# Designing an antibody Fv against THEM4

The target is the acyl-coenzyme A thioesterase THEM4 from an Armatimonadota bacterium, possibly just one domain of the protein.

Target sequence: MRAEFTPSQLHVGYDGVVHGGIIAALIDDALANIWFVRGQEALTAKIEVRFREEVRPGERLLISAHPTGAKAGLMTGRAEVARADGSIVAEGSGFLTVKGLS

Starting binder: VH: EVQLVESGGGLVQPDGSLRLSCAVSGYSSDYYEVWNWIRQTPGKGLEWVASVFRSGSTVYNPSVKGRITISRDGSKNTFYLQMNSLRAEDTAVYYCAKLDIPDMTIVLDVWGQGTLVTVSS VL: DIQLTQSPSSLSASVGDRVTITCRASKSDRFFGYEGLNWYQQKPGRAPKLLIYAASRLQSGVPSRFSGSGSGTDFTLTISSLQPEDFATYYCQQADDNSITFGQGTKVEIK

Predicted starting complex, target first:
Amino acid sequence: MRAEFTPSQLHVGYDGVVHGGIIAALIDDALANIWFVRGQEALTAKIEVRFREEVRPGERLLISAHPTGAKAGLMTGRAEVARADGSIVAEGSGFLTVKGLS
Amino acid sequence: EVQLVESGGGLVQPDGSLRLSCAVSGYSSDYYEVWNWIRQTPGKGLEWVASVFRSGSTVYNPSVKGRITISRDGSKNTFYLQMNSLRAEDTAVYYCAKLDIPDMTIVLDVWGQGTLVTVSS
Amino acid sequence: DIQLTQSPSSLSASVGDRVTITCRASKSDRFFGYEGLNWYQQKPGRAPKLLIYAASRLQSGVPSRFSGSGSGTDFTLTISSLQPEDFATYYCQQADDNSITFGQGTKVEIK
């Protein structure tokens, strides 16, 4: 799974820096889309996000995610948010459940 | 804080059936609400039996598949273990337990007191 | 698929002794930099109680004399100074794709 996103002034938090919640949302969305492109819906049970660098509006971000397996029936994945030069601005991992299994 | 209480254990004949219940009280649901049955014998130690998710999805130990069903009452904080075609090797103390994910690791952080199931000869 | 082998199966020790217990996993259970090996304490007639998660992290309320270490497939639980309430059976645990697996247990008895 790969995607692009360029934050605008609407995504800014403190001192002209893109809000960490926006970056976390990119990671959460990327993890869920691992299964969406396979025709499955997955709900995040837990994610952990590690913020490595600040992001400014106008920076083109590259988001990637891949499955890493399962643990005790929860699906697992990893995701990264990088700049065009390859520098990693954030990374995350998650446990997800399949949607609709009531 | 979450509390789990098992019930329904007892003496049962071979090839018989028994239904165990786990009553959940205290803290209510979140995204990774996963409930488990674990059984314990002197010979096999601790053995995971089955899990049920908040969604109703289930996962089973292959050793019990086809004979044992885990389920959840969606209107109550209760989940069940239905055991059919019981054998001597199913004699054990049965615990229910809650799954948690501290630091991205899978643990069983809350356990009930256990209920004894004895399959007599 | 995972097998966890604990050593020793049992040991006798005196109050104040340093005790070490090992757990060898048939494969690594590392995720996002965390080791997925956990330790439980069980006293007779009681349910297991979580002591250590992620190989080395103490569960809330667990005394600091308990510590965990190791990585990959080899892990150790240490009790730095054994207390009377520490005589119990200890289990390691990991998760696989669709399973939860425990070691066979190590019984710590009073000498």

The site consists mostly of strands, with a short loop at target A72 and G73. Hydrophobic target residues such as L74 and F95 lie among charged ones such as K46, E48 and K71.

The binder's chains are VH and VL, and numbering runs sequentially along each chain. Each step modifies the template, meaning the best design so far. All structures and binding effects here are inferred by computation, not observed.

## Step 1: VH S55D

With VH S55D, the binder may well bind about as before, according to the prediction. In CDR-H2, the serine makes no lasting contact, and the aspartate only grazes target K99. The opposite charges apparently meet too loosely to matter, and the template stays.

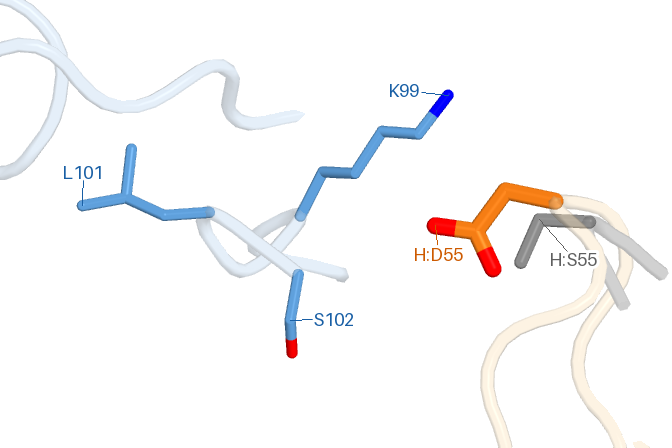
VH S55D near target K99, L101 and S102, with the old side chain gray, the new one orange and target residues blue. These views use one predicted model apiece and draw its polar contacts as dashes; only those that persist from model to model count as bonds in the text.

## Step 2: VH M104F

The predicted effect of VH M104F on binding is strongly negative. This CDR-H3 methionine lies against target K46, E48, S93, G94 and F95, while the variant cannot be placed reliably. A flexible chain probably follows this surface better than a rigid ring. Methionine stays.

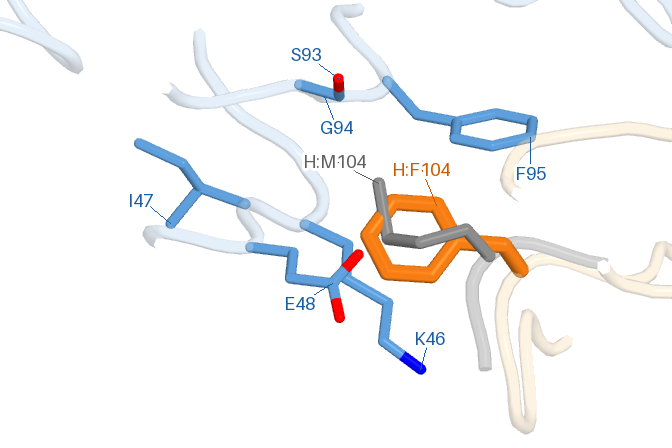
VH M104F with target K46, E48 and S93 to F95.

## Step 3: VL D97W

VL D97W against the template in predicted binding: a large advantage to the template. In CDR-L3, the aspartate's backbone hydrogen-bonds to the backbone of target A72 and G73. Tryptophan yields no dependable complex, perhaps because it disturbs the loop shape this pairing needs.

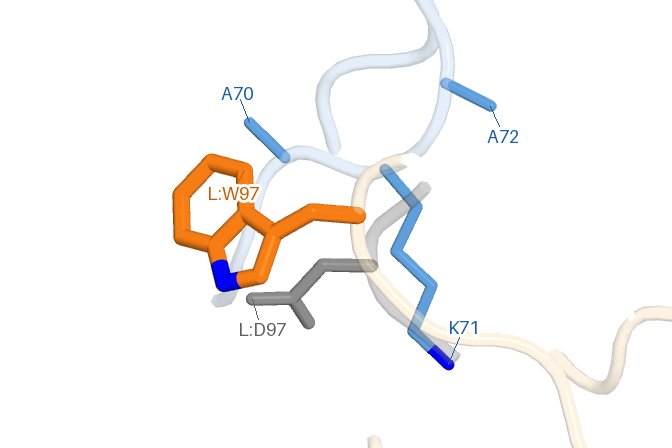
VL D97W beside target A70, K71 and A72.

## Step 4: VH P102R

When introduced into this binder, VH P102R improves predicted binding. Both proline and arginine merely brush target K46, so direct contact does not explain the gain. Elsewhere, VH Y31 now packs against target T44, VH I101 against target L74, and VH I106 against target A72. Removing proline's constraint may let CDR-H3 settle better. This variant becomes the template.

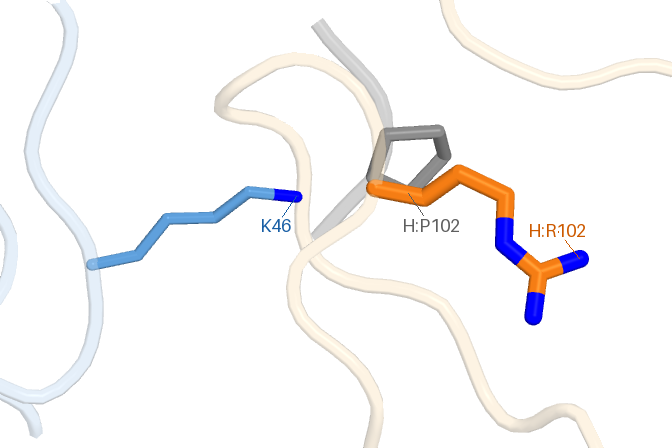
VH P102R beside target K46.

## Step 5: VL D97V

With VL D97V, the binder is expected to bind far less avidly. In the current template, the aspartate rests on target A70 as well as pairing with the target loop. Valine gives no credible binding mode and is discarded. Since it is much smaller than tryptophan, bulk alone is an unlikely explanation.

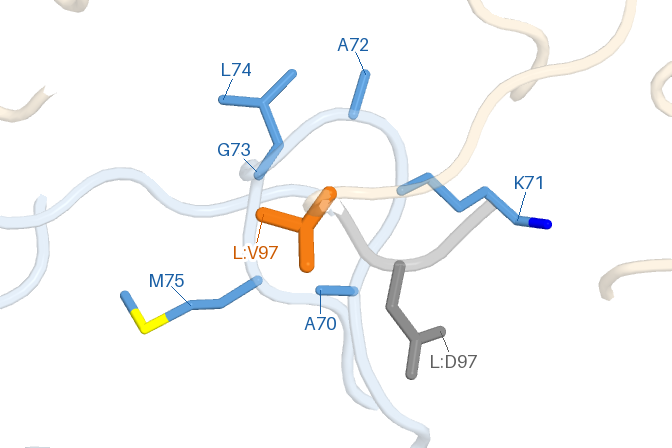
VL D97V, overlaid on the template's pose, with target A70 to M75.

## Step 6: VH F53S, VH L99F and VL Y34K

The computed effect of VH F53S, VH L99F and VL Y34K together is strongly negative. In the template, VH F53 covers target G73 and L74, VH L99 skims target A72 and L74, and VL Y34 hydrogen-bonds to target E48. The variant's position is uncertain. Losing either ring or crowding the target loop could be responsible, and none of the substitutions is kept.

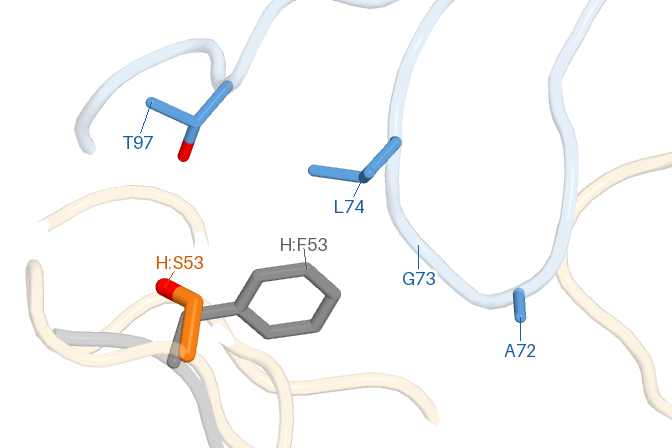
VH F53S with target A72, G73, L74 and T97.

## Step 7: VH S57N

VH S57N against the template in predicted binding: roughly a tie. The CDR-H2 serine has no stable contact, whereas asparagine hydrogen-bonds to the backbone of target V98. An exposed hydrogen bond may gain little because it replaces one to water. The template is unchanged.

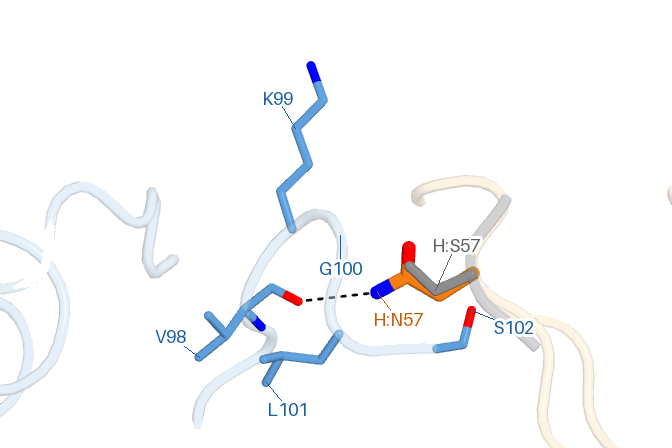
VH S57N near target V98 to S102.

## Step 8: VL S99R

In this binder, VL S99R severely impairs predicted binding. The CDR-L3 serine only just reaches target A72, and with arginine no trustworthy arrangement emerges. The slight contact explains little, though a long, charged side chain may not fit here. Serine stays.

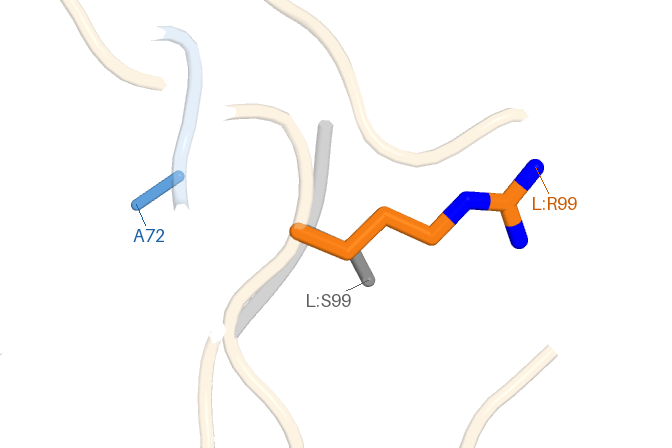
VL S99R, overlaid on the template's pose, beside target A72.

## Step 9: VH F53R

With VH F53R, the binder is predicted to bind less avidly. The CDR-H2 ring's packing against target G73 and L74 gives way to a hydrogen bond with the G73 backbone, and VL F31 gains contact with target R78. These additions seem not to repay the lost hydrophobic cover, so phenylalanine stays.

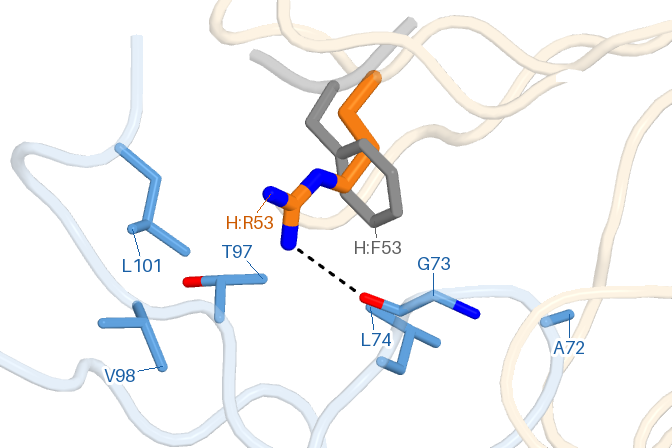
VH F53R with target A72 to L74, T97, V98 and L101.

## Step 10: VH R102D, VH D103E and VL F32K

The modelled effect of VH R102D, VH D103E and VL F32K on binding is strongly negative. Both original VH residues only graze target K46. VL F32, in CDR-L1, spreads across target E48, R50, R78 and E91 to S93, and its backbone hydrogen-bonds to R50. The variant has no convincing placement and is dropped. Losing the ring is a plausible cause, but it is not tested alone.

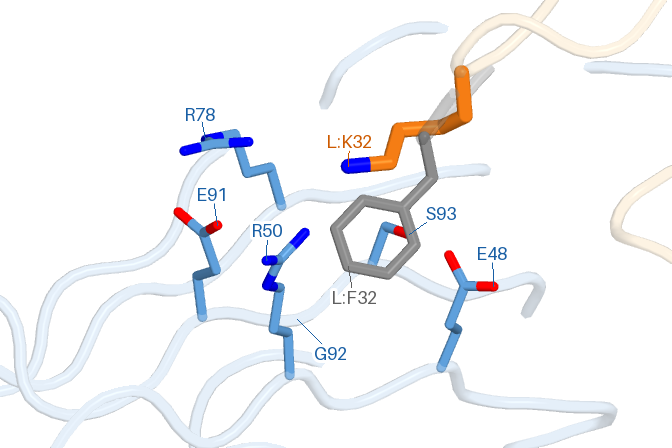
VL F32K with target E48, R50, R78 and E91 to S93.

## Step 11: VH R102V, VL D29R and VL A95L

VH R102V, VL D29R and VL A95L against the template in predicted binding: the template wins by far. VL D29 forms a salt bridge with target K71, while VH R102 lightly touches target K46 and VL A95 skims target K71 and A72. No reliable complex emerges. Charge repulsion at target K71 could contribute, although the substitutions cannot be separated.

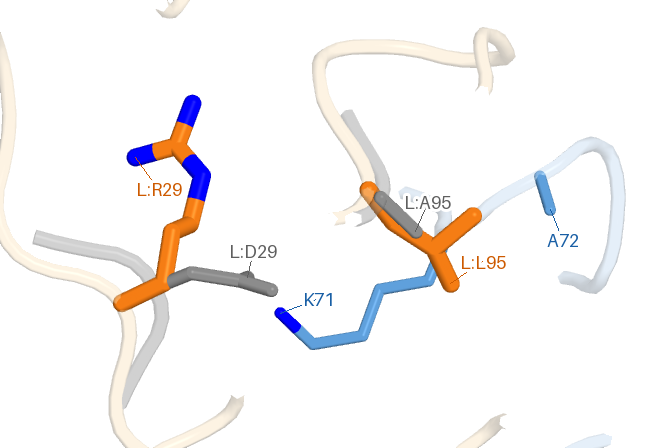
VL A95L and VL D29R, overlaid on the template's pose, with target K71 and A72.

## Step 12: VH V34W

Introducing VH V34W greatly impairs computed binding. The CDR-H1 valine hardly reaches target L74, and the variant cannot be positioned with confidence. Tryptophan may crowd the neighboring binder loops or the target, so valine remains.

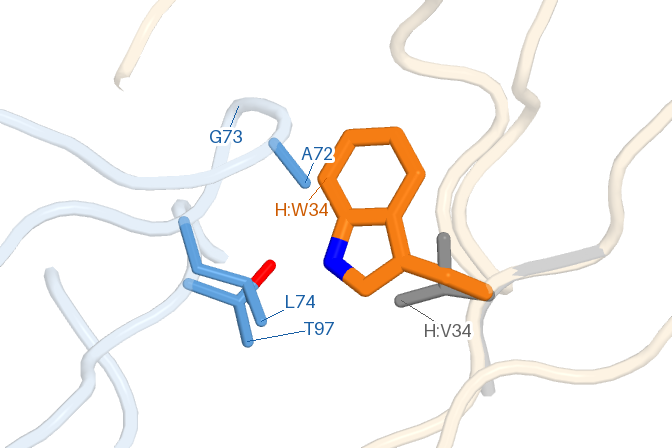
VH V34W, overlaid on the template's pose, with target A72 to L74 and T97.

## Step 13: VH I101A

With VH I101A, the binder is expected to bind much less avidly. The CDR-H3 isoleucine packs against target K46, L74 and F95, and its backbone hydrogen-bonds to K46. Alanine gives no dependable complex. It could in principle make the same backbone bond, which suggests that the lost hydrophobic bulk matters. Isoleucine stays.

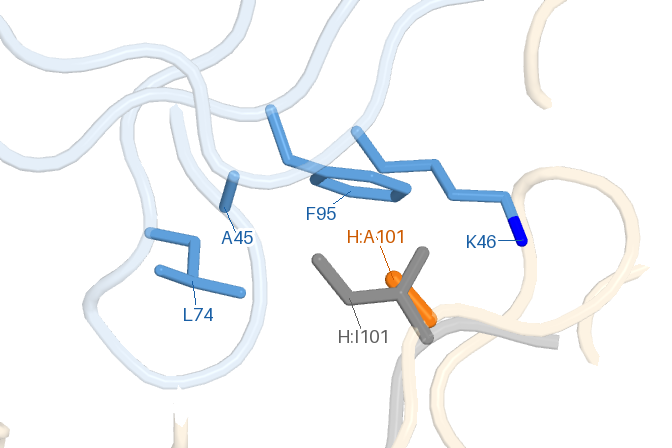
VH I101A with target A45, K46, L74 and F95.

## Step 14: VL F31E

The predicted effect of VL F31E on binding is positive. This CDR-L1 phenylalanine lies against target K71, T76, S93 and F95, whereas glutamate hydrogen-bonds to target T68 and S93. A carboxylate probably suits these hydroxyl groups and the nearby lysine better than a ring does. The variant becomes the template.

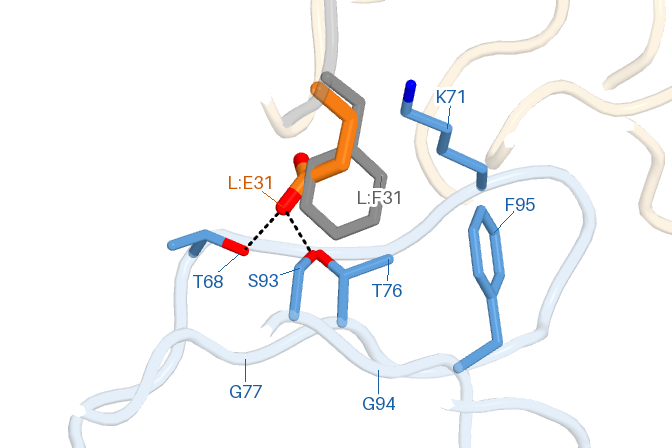
VL F31E with target T68, K71, T76, S93 and F95.

## Step 15: VH Y31S, VH S55N and VH S57N

VH Y31S, VH S55N and VH S57N against the template in predicted binding: advantage to the variant. In CDR-H1, the tyrosine packs on target L43 and T44 and hydrogen-bonds to the T44 backbone, while serine only grazes T44.

In CDR-H2, where the serines make little or no contact, VH N55 bonds through its backbone to target K99, and VH N57 bonds to the backbone of target V98. VH F53 also gains packing on target T97. The grip may be shifting toward this strand, but no single substitution earns the credit, and VH S57N alone is about neutral on the earlier template. All three are carried forward.

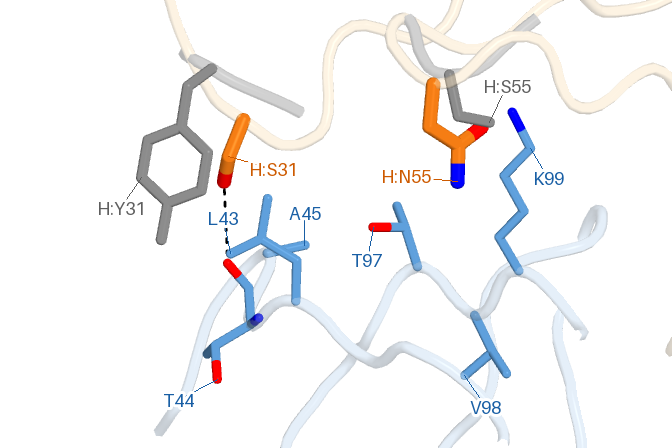
VH Y31S and VH S55N with target L43 to A45 and T97 to K99.

## Step 16: VH L99D, VL Y34F and VL N98Q

When introduced together, VH L99D, VL Y34F and VL N98Q sharply impair predicted binding. The original VH L99 and VL N98 lightly touch the target around A72, and VL Y34 hydrogen-bonds to target E48. The variant finds no credible placement and is set aside. Removing the tyrosine hydroxyl or burying an aspartate could each be costly.

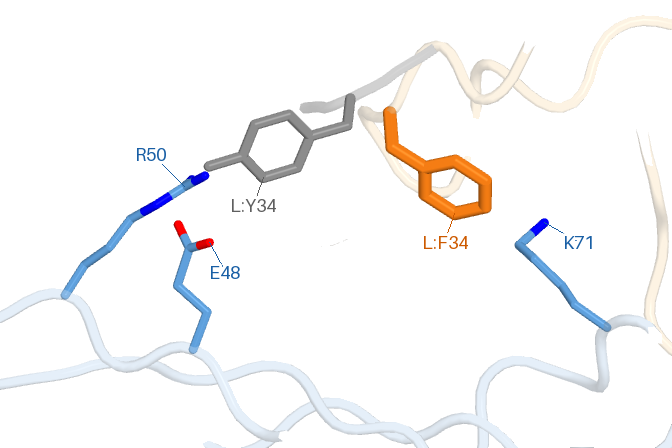
VL Y34F, overlaid on the template's pose, with target E48, R50 and K71.

## Step 17: VL D97P

With VL D97P, the binder is modelled to bind less avidly. Proline preserves the contact with target A70 and the backbone pairing with the target loop, but CDR-L1 contacts change. VL D29 gains a backbone bond to target K71, and VL F32 gains packing on target T76 and G77. However, VL F32 loses its hold on target E48 and R50, and VL E31 loses its bond to target S93.

Aspartate stays. It outperforms tryptophan, valine and proline, perhaps because it supports a loop shape that seats the whole of VL.

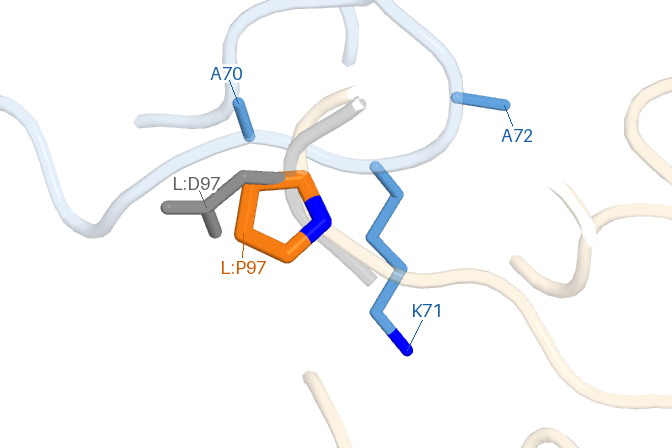
VL D97P beside target A70, K71 and A72.

## The resulting design

The best design is the template from step 15, carrying VH Y31S, S55N, S57N and P102R with VL F31E. It is predicted to bind far better than the starting binder, and its interface is modelled with confidence.

Final sequence: VH: EVQLVESGGGLVQPDGSLRLSCAVSGYSSDSYEVWNWIRQTPGKGLEWVASVFRNGNTVYNPSVKGRITISRDGSKNTFYLQMNSLRAEDTAVYYCAKLDIRDMTIVLDVWGQGTLVTVSS VL: DIQLTQSPSSLSASVGDRVTITCRASKSDREFGYEGLNWYQQKPGRAPKLLIYAASRLQSGVPSRFSGSGSGTDFTLTISSLQPEDFATYYCQQADDNSITFGQGTKVEIK

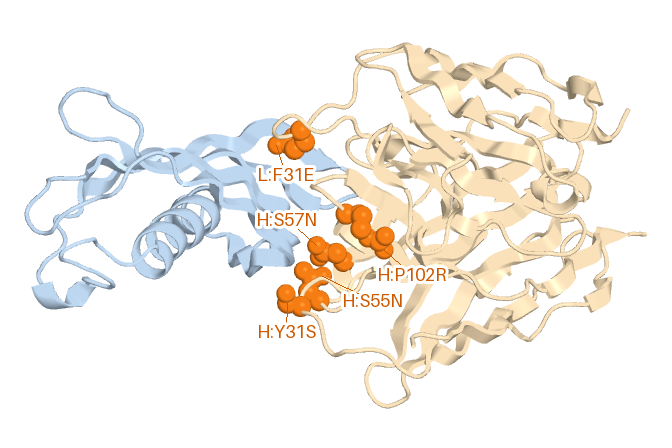
The final complex, with the target pale blue, the binder pale orange and side chains that differ from the start as orange spheres.

## What the target wants from a binder

The predictions favor hydrophobic side chains around target L74 and F95: isoleucine at VH 101, flexible methionine at VH 104 and phenylalanine at VH 53. On the polar surface, they favor glutamate at VL 31, facing target T68 and S93. Aspartate is preferred at VL 97, where the backbone pairs with target A72 and G73.

The best model also keeps VL D29 against target K71, VL F32 across the strands and VL Y34 on target E48, though these are only ever changed in combinations. Arginine is favored over proline at VH 102, and asparagines at VH 55 and 57 help as part of a set with VH S31.

The predictions discourage shrinking VH I101, putting a ring at VH 104, trading the VH F53 ring for a charge, and placing large residues at VH 34 or VL 99, where light contact need not mean spare room.